Editing a minibinder against a Planctomycetota response regulatory domain

The target, from a Planctomycetota response regulatory domain-containing protein: MNRQDIQVLLVTEDADLVVTLGHALMTGLSANLTVSDRVEQAGVLAESNAFDVIVASQHVSDGTGLSMLADQSGDAATPVILLDDEMDAQRILTALRLGAADVFVKPFDLPRLINAIRRAADRRRKHRQDTSRANRLRKVSSRLVKDRKELRDRVDLICRDLVQAYRRLAEKVVGSGPGSSEPEKTGELV

The starting binder, 65 residues long: SKDIVEKVIEKFKSARIYYSGVSEKLLEKVAEAIVRIIAESSGLSEEEQEEIYEAMLEYFREQQQ

Co-folded model of the target and the binder:
């Protein structure tokens, strides 16, 4: 499987769209198109596969494209492009407020839909790449912090040994110096 | 011709379209759409159209296994 291919999940009951979009993606983008006609199945596919973009019709037999959009949340959310049969300002505004990548109303401008798919996929891939880089940087930073702590602990032990050595030297000087009231007192050995 | 039908099916298989858990209703509609598009451009006999339709349905059903 070519990792450069854009992975598109299409959720629709519109057979003409499947054929026409499938052909256009093959000629216009390096893309793989996975088709589902049910929101429940599409949700399972999206959870078990790494899609770059979801293109969902608003109306299918078991649900809505808007419900798919609502299910996509958080850092791992797959961008959703909604396809609607009607110009409905409230539904479009709701989709955009939920973070839809784009919304199209029939008749679809196929070149504009292809460009929206490309843009959404590029942003998704860049986000994954940035997250992976950030995770690598966190691992490196965490290792550096641990290394600094280990070095600091080693320096502290050396400093403690030096302090003890100075104390032993100071005790010998005071104990052998004139007028010392605390001569070398212990024969503690071994 | 059997050669024409086989060429059409191979071309469509290269389209990188995957069907997973798709209803029989949608598969039938997609096969009908494919046949209609090809017939408009290629002048297929009714027998050839039926052969393409059945072959595409079989291909789609195999993908879902």

The site combines a helical face of the target, including A15, V18, V19, G22, H23 and M26, with a strand running from S30 to S36 and loop residues such as D5, E13 and D37. The binder meets it with two helices and the loop between them. All structures here are computed, and every effect on binding is estimated from those models rather than measured.

1. What does I to V at position 37, in the binder's second helix, do? Predicted affinity stays about the same. I37 rests against target V19, and the shorter valine has no steady target contact, so this touch appears dispensable.

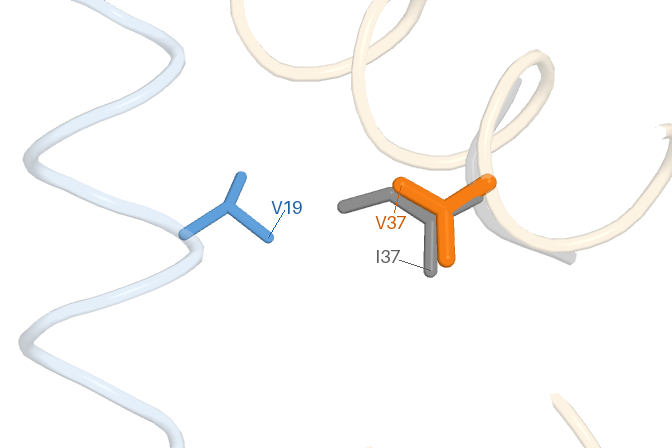
I to V at position 37 near target V19, with the old side chain gray, the new one orange and target residues blue. Throughout, dashed lines are the polar contacts of just the one model drawn; only those that persist from model to model count as bonds in the text.

2. How does Y to F at loop position 18 fare? The design is predicted to bind about as well. Both rings lie against target N32, and the backbone still hydrogen-bonds to target L33 and V35. The hydroxyl seems to add little.

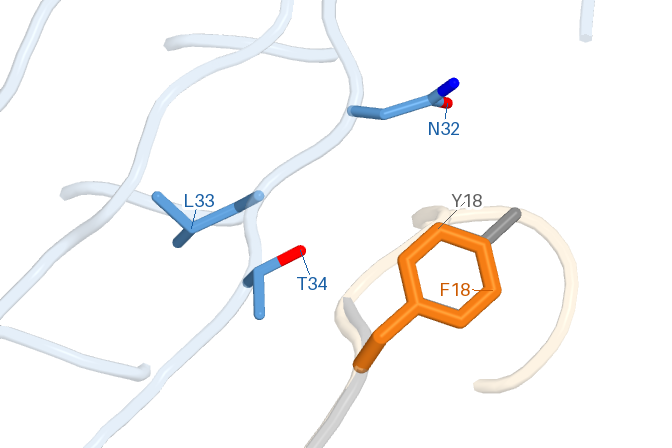
Y to F at position 18, with target N32, L33 and T34.

3. What follows from R to K at position 36, in the second helix? Predicted affinity barely moves. Lysine keeps the positive charge but loses arginine's salt bridge to target D16, and binder I37 leaves target V19. Neither contact looks essential, and the starting design remains the running best.

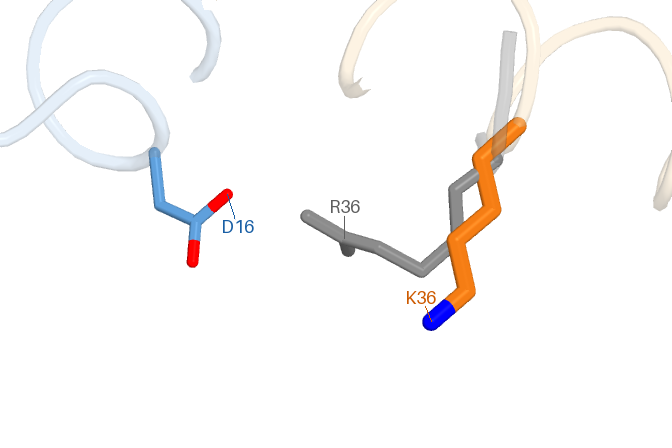
R to K at position 36, with target D16.

4. What about V to W at loop position 22? The design is predicted to bind far worse. Valine sits against target V35, whereas the tryptophan design cannot be placed with confidence. The large ring probably lacks room beside the strand.

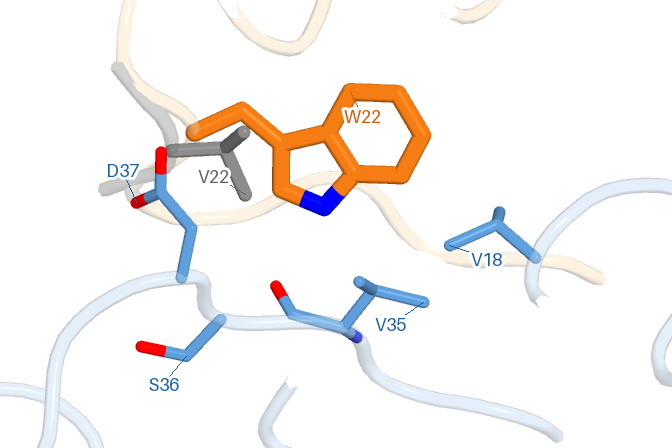
V to W at position 22, with target V18, V35, S36 and D37.

5. How does Y to K at position 18 compare? Predicted binding is essentially unchanged. Lysine gives up the packing on target N32 but keeps the backbone hydrogen bonds to L33 and V35, suggesting that the main chain matters more here than the ring.

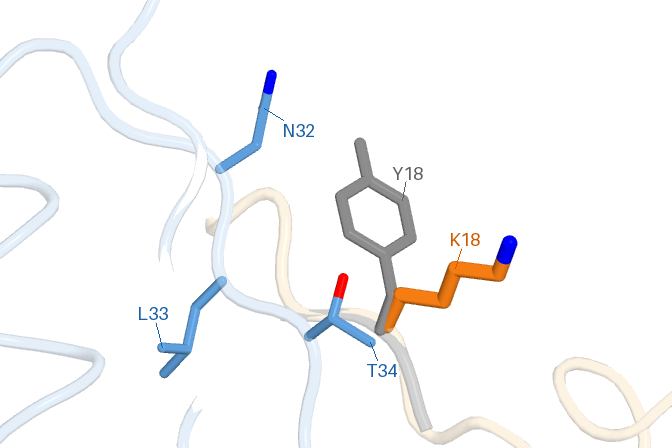
Y to K at position 18, with target N32, L33 and T34.

6. What happens with Y to V at loop position 19? Predicted affinity increases, and this design becomes the running best. Tyrosine lies against target V18 and V35, while valine only grazes V35. Elsewhere, binder F12 reaches target V19 and binder V22 reaches target S36, though binder I17 leaves target L33. The smaller side chain, which suits an extended backbone, may let its neighbors settle differently.

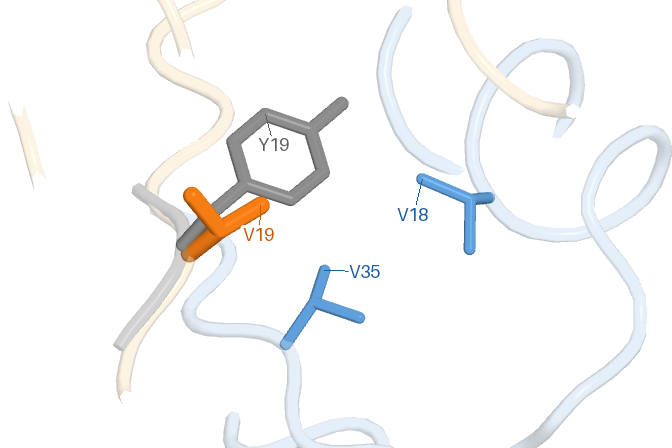
Y to V at position 19, with target V18 and V35.

7. What does L to M at position 26, in the second helix, bring? This design is predicted to bind worse than the running best. Either residue contacts target E13, A15 and D37. However, binder V22 trades target V35 for D37, and binder S20 leaves target L45, so the cost may lie in a shifted loop.

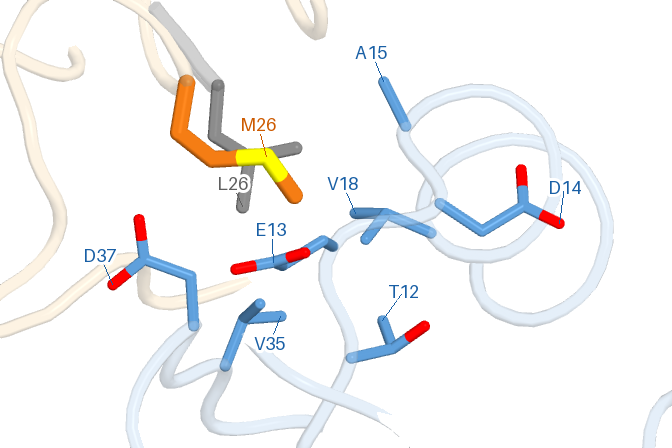
L to M at position 26, with target residues including E13, A15 and D37.

8. Where does Y to L at position 18 lead? Predicted affinity decreases sharply. The backbone hydrogen bonds persist, but the packing on target N32 goes, as does binder F12's contact with target V19. Lysine also lost N32 without penalty, albeit before the edit at position 19, so the contacts do not explain so large a drop.

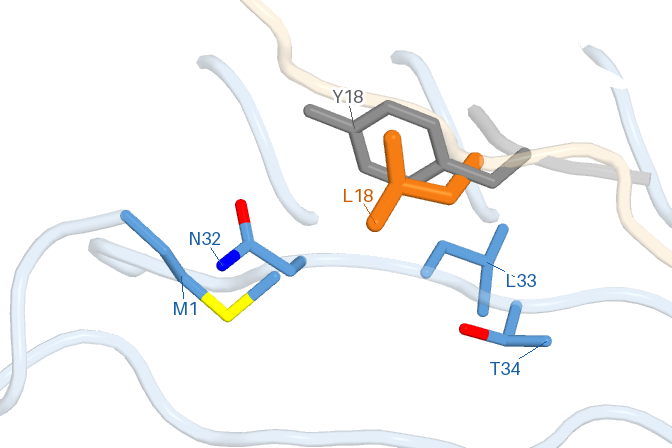
Y to L at position 18, with target M1, N32, L33 and T34.

9. What comes of S to T at loop position 20? The model predicts much weaker binding. Serine touches target L45 and forms a backbone hydrogen bond with target V35, but with threonine no reliable binding arrangement emerges. The extra methyl may crowd the strand or strain the loop.

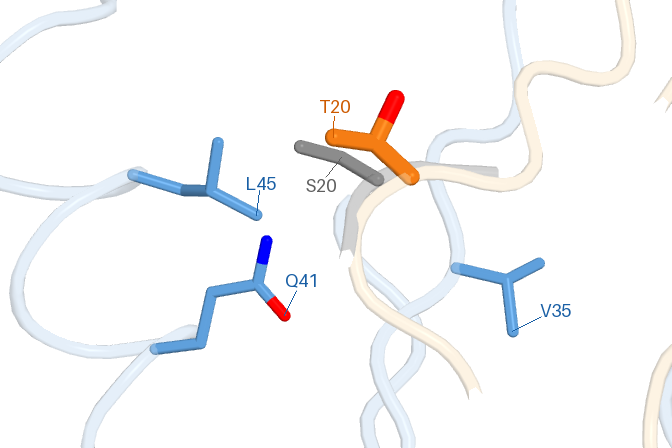
S to T at position 20, with target V35, Q41 and L45.

10. What is the effect of S to A at position 14, in the first helix? Predicted affinity holds level, and the edit is not kept. Both small side chains merely brush target M26, consistent with a position at the rim of the interface.

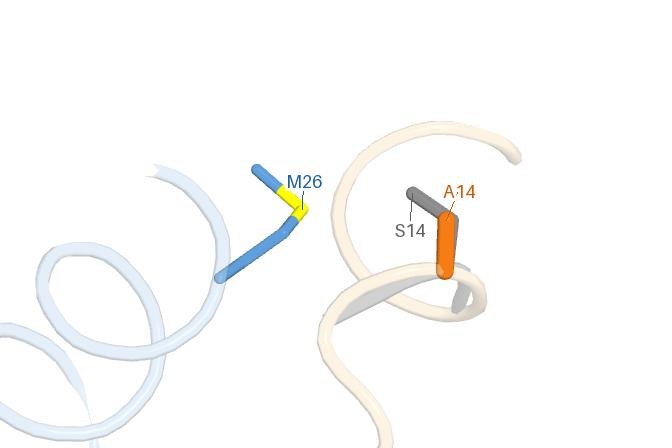
S to A at position 14, with target M26.

11. How does R to V at position 36 turn out? The design is predicted to bind worse. The salt bridge to target D16 disappears, and binder F12 loses target V19. Since lysine was tolerated without that bridge, the cause may be the missing positive charge or valine's poor fit in a helix.

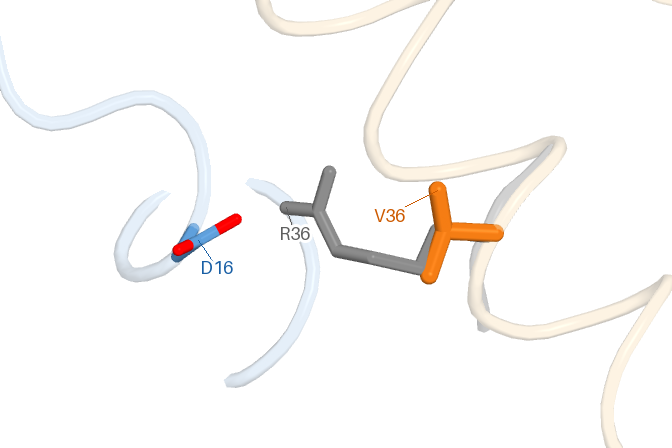
R to V at position 36, with target D16.

12. What about I to V at loop position 17? Predicted affinity decreases. Valine keeps isoleucine's contact with target G22 and adds L33, while binder F12 loses target V19. Glycine leaves open space on a helix surface, which the longer isoleucine may fill more fully.

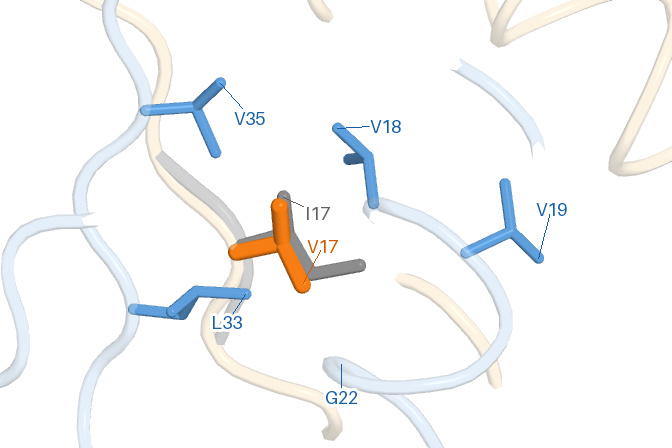
I to V at position 17, with target residues including G22 and L33.

13. What does A to M at position 15, in the first helix, do? The design is predicted to bind better and takes over as the running best. Alanine touches only target M26, whereas methionine also extends to target G22 and H23. Its long, flexible, nonpolar side chain probably covers helix surface that alanine leaves exposed.

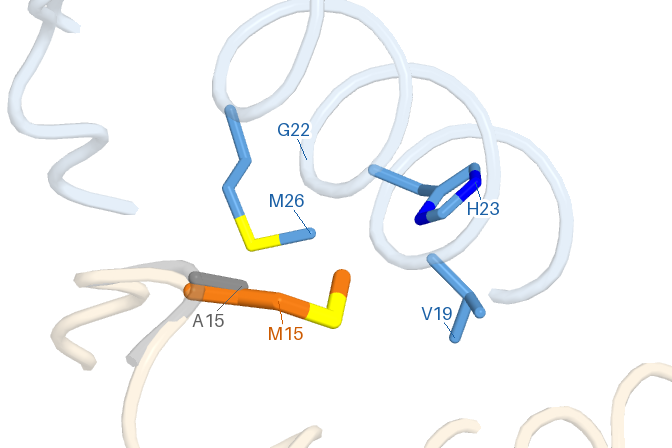
A to M at position 15, with target V19, G22, H23 and M26.

14. How does F to W at position 12, also in the first helix, fare? Predicted affinity increases, so the edit joins the running best. Phenylalanine has no steady target contact by this stage, and tryptophan lightly touches target V18 and V19. Binder I17 regains target L33, but binder V22 leaves target S36, and binder S20 loses both L45 and its hydrogen bond to V35. The larger ring may reseat the binder, though these mixed changes do not clearly explain the gain.

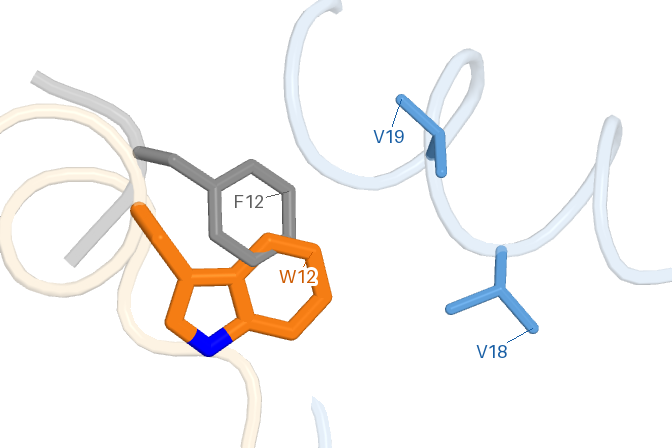
F to W at position 12, with target V18 and V19.

15. What does L to M at position 26 do alongside binder M15 and W12? Predicted binding is about the same, so leucine stays. Methionine again keeps target E13, A15 and D37, while binder V22 gains target S36 and binder V30 loses target V18. This time V22 holds on to target V35, which may be why the earlier penalty is absent.

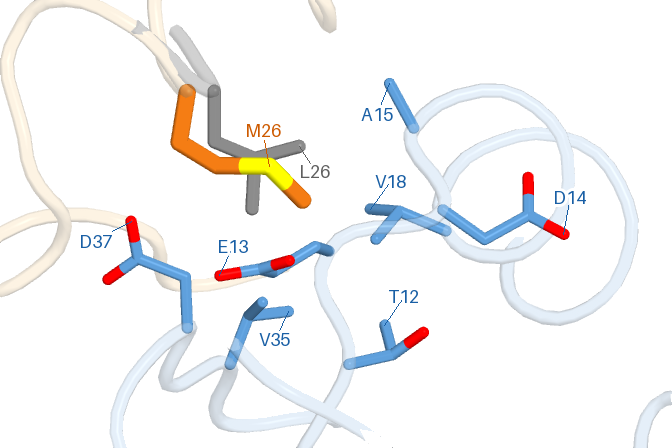
L to M at position 26, with target residues including E13, A15 and D37.

16. And Y to F at position 18 in this setting? Predicted affinity shows no clear change, and tyrosine is retained. The packing on target N32 and the backbone bonds to L33 and V35 survive, so the hydroxyl again looks optional.

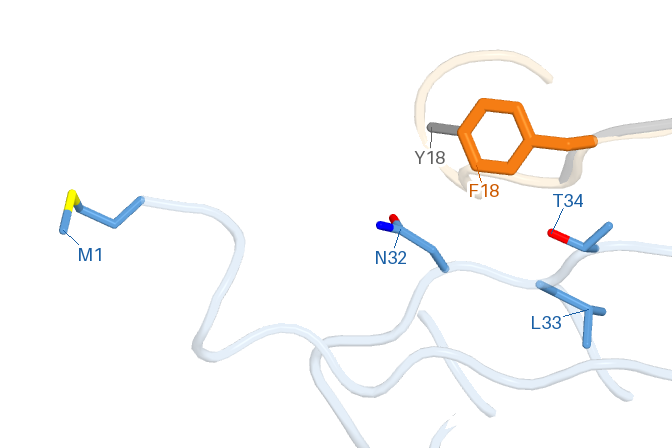
Y to F at position 18, with target M1, N32, L33 and T34.

The best design overall carries Y to V at position 19, A to M at position 15 and F to W at position 12. It is predicted to bind far better than the start, with a confidently modelled interface.

Its sequence: SKDIVEKVIEKWKSMRIYVSGVSEKLLEKVAEAIVRIIAESSGLSEEEQEEIYEAMLEYFREQQQ

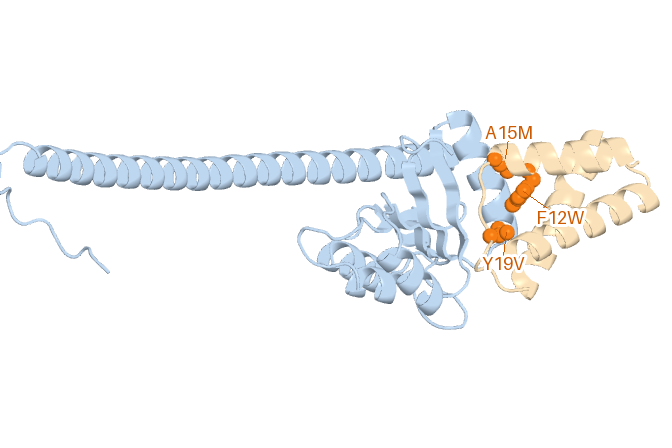
The whole final complex, with the target pale blue, the binder pale orange and side chains that differ from the start as orange spheres.

So what does this target want from a binder? The predictions favor a loop that pairs with the target's strand, through backbone hydrogen bonds from binder positions 16 and 18 to target L33 and V35. Around it they favor isoleucine at 17, tyrosine or phenylalanine at 18, valine at 19 and 22, and serine at 20. Against the target's helix, they favor long or large nonpolar side chains: methionine at binder position 15 and tryptophan at 12.

The binder's second helix supplies nonpolar packing through L26, V30 and A33 around target A15, and arginine or lysine suits position 36 near target D16. Binder R16 forms a salt bridge with target D5, and binder S23 hydrogen-bonds to target D37, though neither is tested by an edit.

The predictions argue most strongly against tryptophan at binder position 22, threonine at 20 and leucine at 18. They also disfavor valine at 17 or 36, and methionine at 26 is neutral at best.